# Side-chain changes in a minibinder against a GNAT acetyltransferase

The target was an acetyltransferase (GNAT) family protein from Actinomycetes.

Target sequence: MTGGTGPTRHTALTGPTERTANTGRIDIRPVEPGSVVAQRILRSYFDDIGSRYHGRPVSEAETDAAMLEEPSDDLVPPHGLLLLAFDGETVLGCAGLRLLAGGTGELTRVYVAQNARGRGLGGLLLHETERLARRHGVTLLRLDTRSDLVEARGLYAKHGYGEVEPFSEGPYAQHWFAKELGHDDHDAG

Starting binder sequence: MLREIFREIKRLYEQGDYEAALQVMLRFAEQYRKEKDDITGEERQRFRALFREMMKRLREEGVIP

The two are predicted to dock like this:
């Protein structure tokens, strides 16, 4: 009996923030939240969560209000990062990281455009965000979400996030997740 | 123009016309999106803080789900 055990290659990211070795055309990198490209994908994110929250399409003005109430301008160094996933000039999704005290990071703005789903981009965005969080000294990455966002909860569970006790008091947060991040250098493994 | 719109929001809120105040809040947000690059960073922070405070008050009054 032949045990076929071809070598297993790690798909670990090797670049600082701009590339992944195993995505081909997909480039995940930090972008200024105020840039045109960032604002466009952030608007799609807020439109999506707003429509789910209200159970109906939301107007442009309602999305404007949500974006004004929940600003993203702190997603820049030293306070945080906003990552966008690019295929050429097309933005396919985003993920945000806030850098908090005590080695804690907050994951936010995780979104994949509807026409880009089914390609593993959610996982790629999480992986790159975690990599950068580790480089910034984050040892605990946490988030809250609503119960009506079942797809997001599934994504987090698949990527090693565990449900934890509430750590925020927002009236709309119904589920809290966290993942301990090691200081491991995956390339050394 | 943003100052004028926010004064109207405050007037409506002080009169107890919370549903009308909310509708003008939506106009404010739309106008803010159009004007934000033409005002200073300090003005953006101030308008954002005022907006968030009024949204909180309107939620306390039950007009926002």

All structures and binding effects described here were computed rather than measured.

## 1. A29K and R48Y

Introducing A29K and R48Y into the binder sharply decreased its predicted affinity. In helix 2, the small A29 had sat against target D64 and A65, where a lysine may not have had room. In helix 3, R48 had lain against target L68 and P71 and made a salt bridge to D73, which tyrosine cannot form. The variant could not be placed reliably, and the starting binder remained the parent sequence.

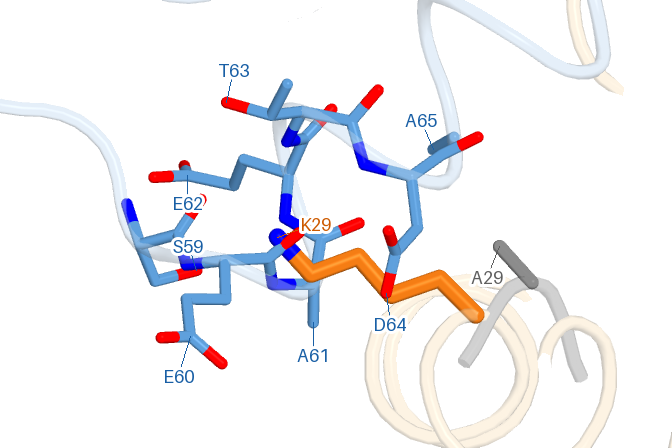
A29K laid onto the earlier pose, with the old side chain gray, the new one orange and target residues, including D64 and A65, blue. Throughout, dashed lines are the polar contacts of just the one model drawn; only those that persist from model to model count as bonds in the text.

## 2. F28R, K36L and M55L

With F28R, K36L and M55L on the binder, predicted binding fell far below that of the parent sequence. F28 had rested on target L68, K36 had grazed target Q39, and M55 had lain along target E69. Putting a charge beside a leucine was one plausible cost, but no dependable model of the complex emerged to show it. All three changes were discarded.

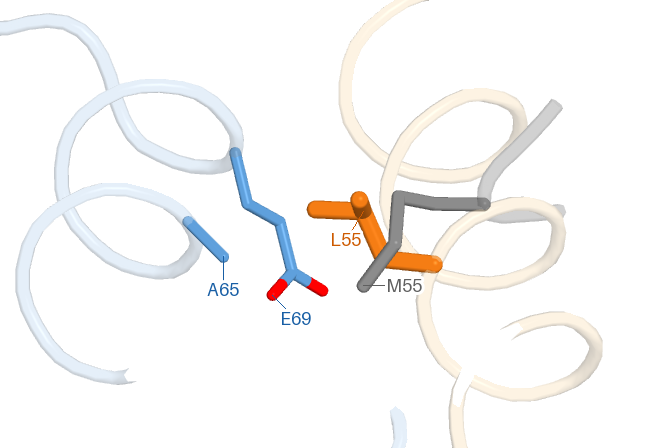
M55L beside target A65 and E69.

## 3. R27E and R48Q

In terms of predicted binding, R27E with R48Q was an improvement over the parent sequence. Binder Q48 kept the packing against target L68 and P71 and replaced the salt bridge to D73 with a hydrogen bond, so a neutral amide could serve the same patch. Binder position 27 had no consistent contact before or after. The contacts did not clearly explain the gain, and both changes were carried forward.

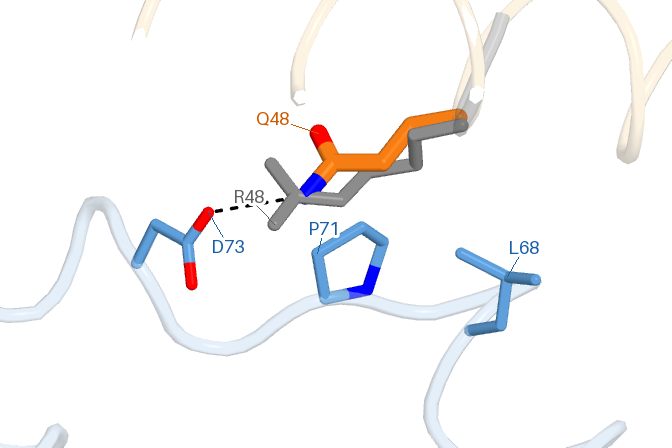
R48Q with target L68, P71 and D73.

## 4. L22Y, L50A and R52K

When L22Y, L50A and R52K were modeled, the complex was stabilized. Y22 just reached target E62, where leucine had made no lasting contact, while A50 stayed out of the interface. K52 leaned on target E69 in place of the arginine's hydrogen bond to that residue's backbone, and binder R59 gained packing against target P171. No single change could be credited, and all three joined the parent sequence.

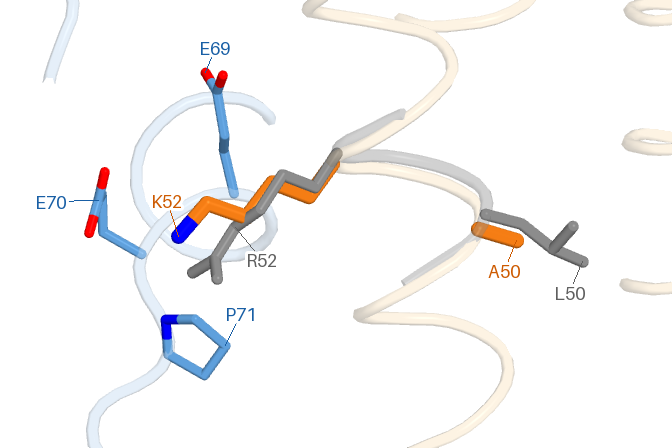
R52K and L50A, shown with target E69, E70 and P71.

## 5. E30Y, Q48H and P65W

Introducing E30Y, Q48H and P65W greatly reduced predicted affinity. H48 stayed against target P71 but hydrogen-bonded to the backbone of L68 instead of to D73. Binder K36 also lost the hydrogen bond it made to target Q39 in the parent sequence. Y30 and W65 only skimmed the target, like the residues they replaced, so their rings apparently offered little in return. The changes were dropped.

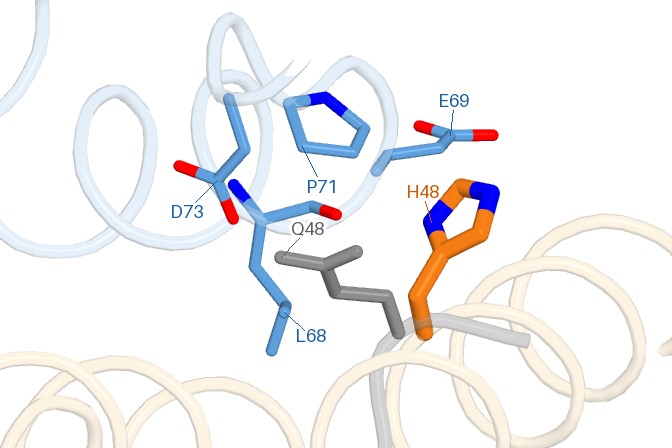
Q48H with target L68, E69, P71 and D73.

## 6. M55E and R59Y

With M55E and R59Y, computed binding dropped steeply, and the variant was set aside. Both binder positions had converged on target E69, M55 through packing and R59 through a salt bridge. Removing the positive partner while adding a neighboring carboxylate probably made this spot repulsive, although the variant's position was too uncertain to confirm that.

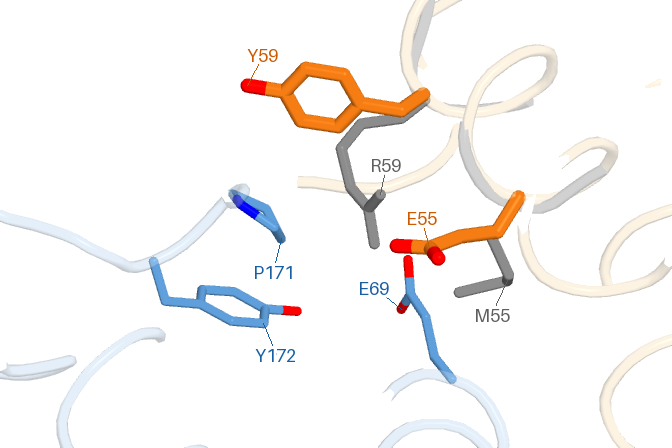
R59Y and M55E laid onto the earlier pose, with target E69, P171 and Y172.

## 7. E30N and Q48I

For predicted binding, E30N with Q48I was a large step backward. The binder adopted a different pose, with N30 against target D73, whereas E30 had brushed target D64. I48 still touched target L68 but no longer P71 or D73. An isoleucine side chain cannot hydrogen-bond, which may have loosened the original arrangement. The parent sequence stood.

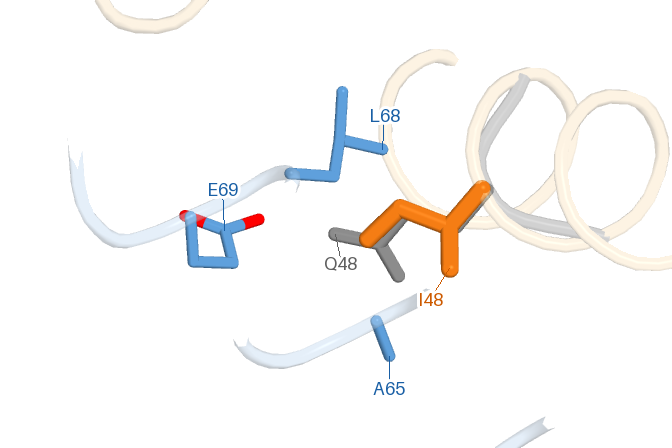
Q48I with target A65, L68 and E69, the old binder laid onto the new pose.

## 8. Y32I and P65T

When Y32I and P65T were modeled, the complex was strongly destabilized. I32 still met target L68, and the binder's terminal T65 gained a hydrogen bond to target H54. However, binder K36 and Q48 lost their hydrogen bonds to target Q39 and D73, respectively. Those indirect losses may have outweighed the new bond, and neither change was kept.

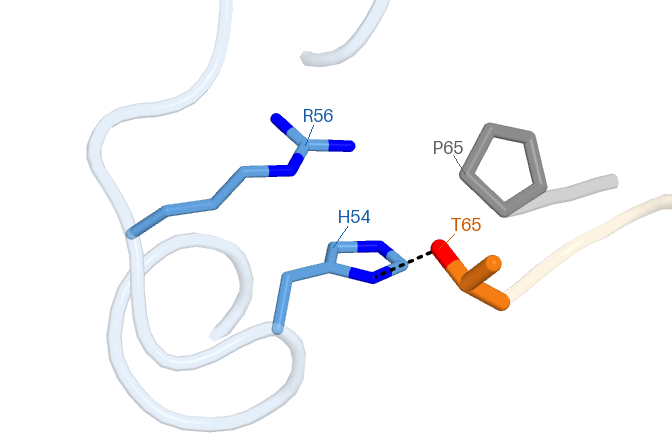
P65T near target H54 and R56.

## 9. R33Y, Q48Y and M55E

Introducing R33Y, Q48Y and M55E severely lowered expected affinity and left no trustworthy binding geometry. The changes removed the charge that paired binder R33 with target D64, replaced the amide bonded to target D73 with a bulky ring, and again put an acid beside target E69. Any of these could have hurt, and none was retained.

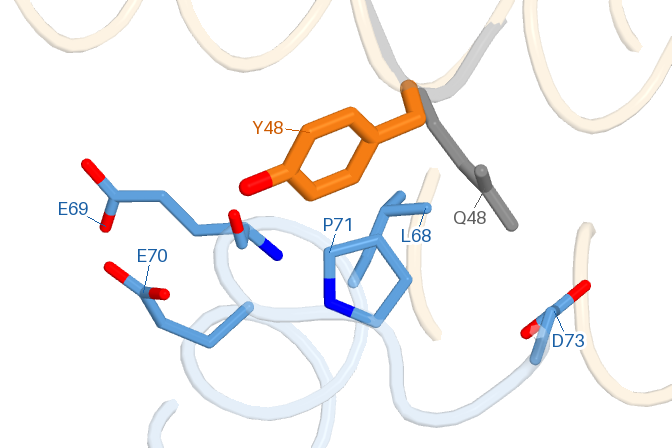
Q48Y laid onto the earlier pose, with target L68, P71 and D73.

## 10. Y22L and R44T

With Y22L and R44T, predicted binding was down against the parent sequence, which was kept. Restoring leucine removed the glancing contact of Y22 with target E62. T44 remained at the fringe of target D73, but without the arginine's positive charge. Peripheral contact or longer-range attraction may have mattered, though such faint contacts explained little.

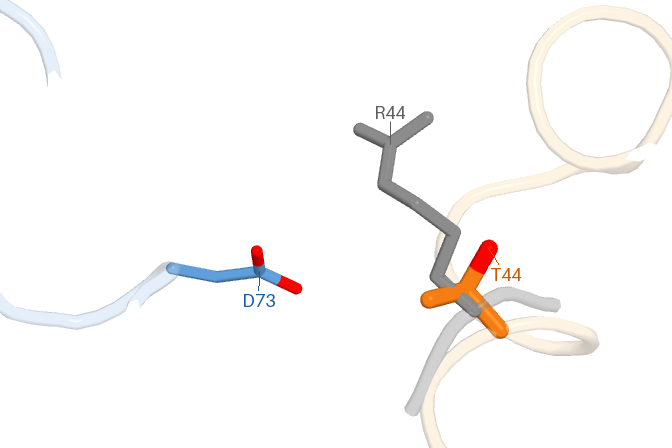
R44T near target D73.

## 11. K36Y, R44Y and K52N

In computed binding, K36Y, R44Y and K52N together were a major setback. K36 had hydrogen-bonded to target Q39, R44 had lain near target D73, and K52 had rested on target E69. Taking three positive charges away from a largely acidic site probably weakened the attraction. No reliable placement was found, and the variant was abandoned.

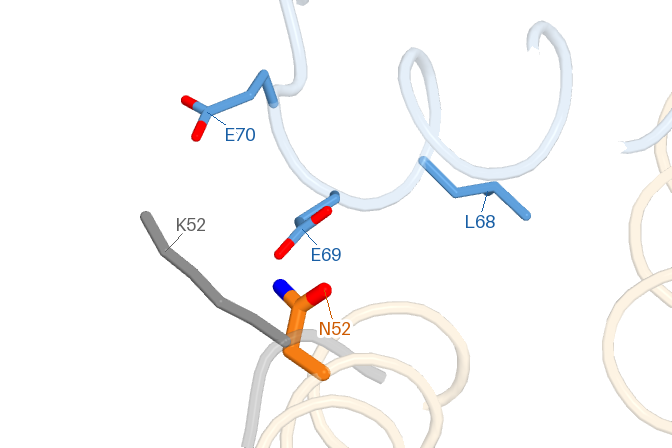
K52N with target L68, E69 and E70.

## 12. Q48R and F51Y

When Q48R and F51Y were modeled, the complex became much less stable. R48 recovered its salt bridge to target D73 and kept P71, but came off L68. Y51 covered target A65, L68 and E69 just as phenylalanine had. Burying a hydroxyl there could have been costly, but the contacts alone did not account for so large a drop. Both changes were rejected.

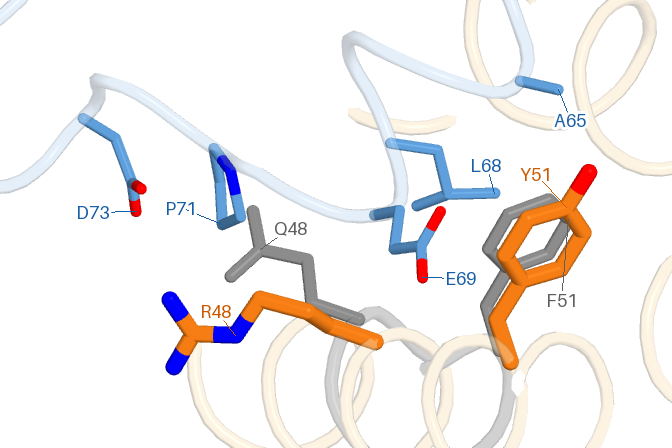
Q48R and F51Y with target A65, L68, E69, P71 and D73.

## 13. R33N and K52E

Introducing R33N and K52E cut predicted affinity drastically. The binder relocated, with N33 against target L99 and H136 and bonded to the backbone of P78, and E52 just reaching target H79. Losing the salt bridge to target D64 and reversing the charge beside E69 plausibly disfavored the original site. The parent sequence was retained.

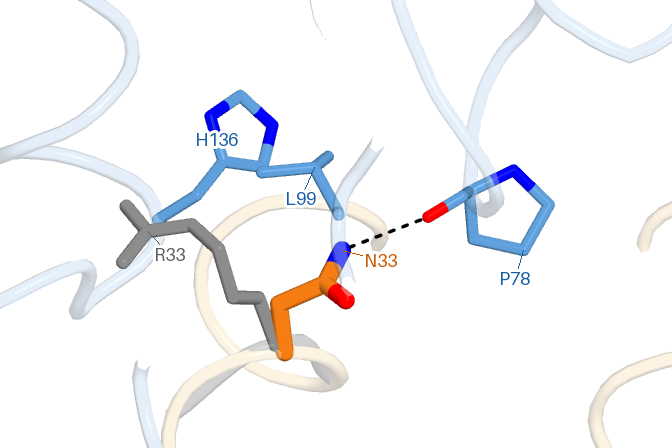
R33N with target P78, L99 and H136, the old binder laid onto the new pose.

## 14. L26H and E30K

With L26H and E30K, modeled binding was far weaker, and the pose again shifted. L26 had covered target A61, whereas H26 lay against target G34 and D73. K30 also met target D73, away from the light contact of E30 with target D64. A polar ring may have suited the alanine patch less well than leucine, and the charge reversal may have favored the move. Neither was adopted.

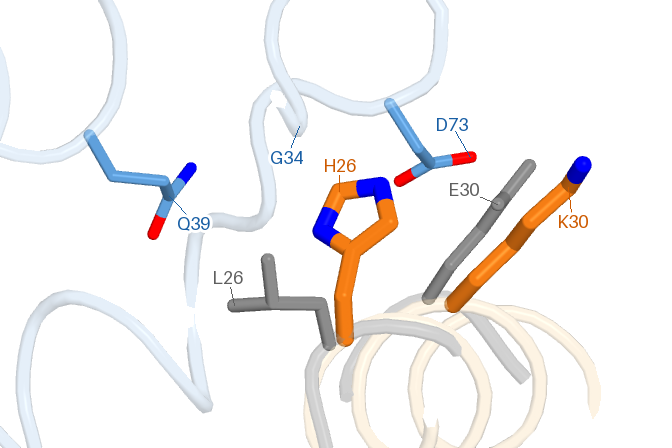
L26H and E30K with target G34, Q39 and D73, the old binder laid onto the new pose.

## 15. G41P, K52R and R57L

In terms of predicted binding, G41P, K52R and R57L amounted to neither a clear gain nor a loss. Binder positions 41 and 57 made no persistent target contact either way. R52 only brushed target E69 and P71, where lysine had packed against E69, but keeping the positive charge may have sufficed. The parent sequence stayed as it was.

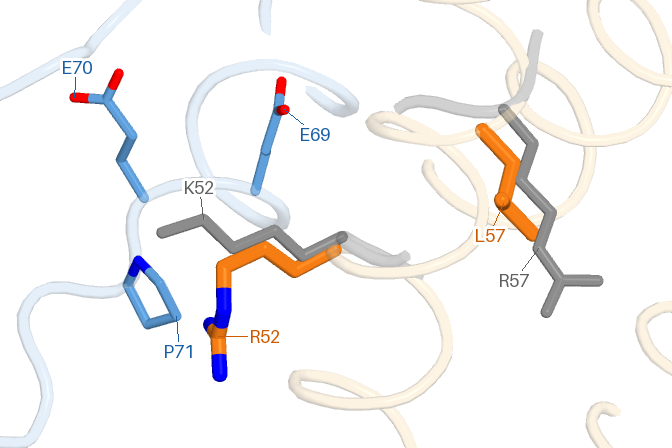
K52R and R57L, shown with target E69, E70 and P71.

## 16. R33F and Q48R

When R33F and Q48R were modeled, the complex was destabilized. F33 spread over target D64, M67 and L68 and removed a like charge near R43, but gave up the salt bridge to D64. Binder R48 paired with target D73 and kept the packing on L68 and P71, while binder K36 lost its bond to target Q39. The new contacts apparently did not repay the polar losses, and the changes were dropped.

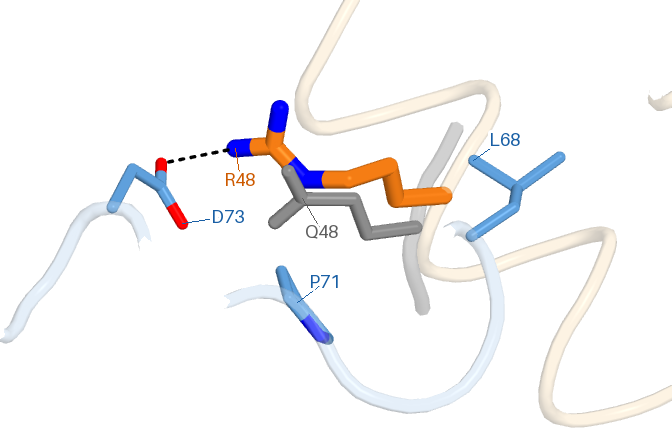
Q48R with target L68, P71 and D73.

## 17. L26M and F28M

Introducing L26M and F28M decreased predicted affinity. M26 kept target A61 and also reached A65, but M28 failed to hold the phenylalanine's contact with target L68. A flexible chain may have been a poor substitute for the ring, although the two changes were not tested separately. Neither was carried forward.

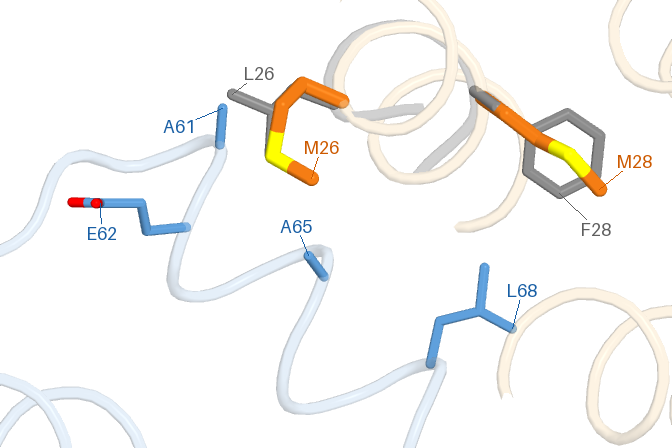
L26M and F28M with target A61, E62, A65 and L68.

## The final design and what the predictions favored

The best design was variant 4, which carried L22Y, R27E, R48Q, L50A and R52K. It was predicted to bind better than the starting binder, with a confidently modeled interface.

Final binder sequence: MLREIFREIKRLYEQGDYEAAYQVMLEFAEQYRKEKDDITGEERQRFQAAFKEMMKRLREEGVIP

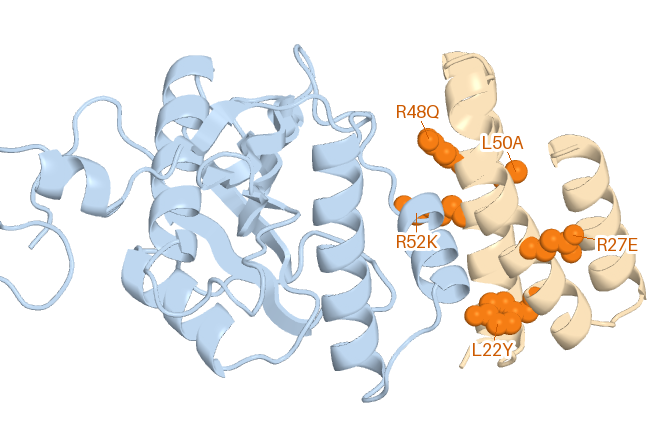
The final complex, with the target pale blue, the binder pale orange and side chains that differ from the start as orange spheres.

The predictions favored a binder whose second and third helices laid nonpolar groups along the target helix spanning A61 to E69. The binder's aromatic F28, Y32 and F51 gathered around target L68, with L26 on target A61, a small A29 against target D64 and A65, and M55 along target E69. Around this core, the favored side chains were positive or donated hydrogen bonds: R33 for target D64, K36 for target Q39, Q48 for target D73, and R59 with lysine or arginine at 52 for target E69.

Because the changes always came in groups, the preference at any one position remained an inference. On that footing, the predictions argued against acids facing target E69, removal of the binder's basic interface residues, bulk at binder position 29, rings or isoleucine at 48, and added polarity or lost aromatic rings in the core.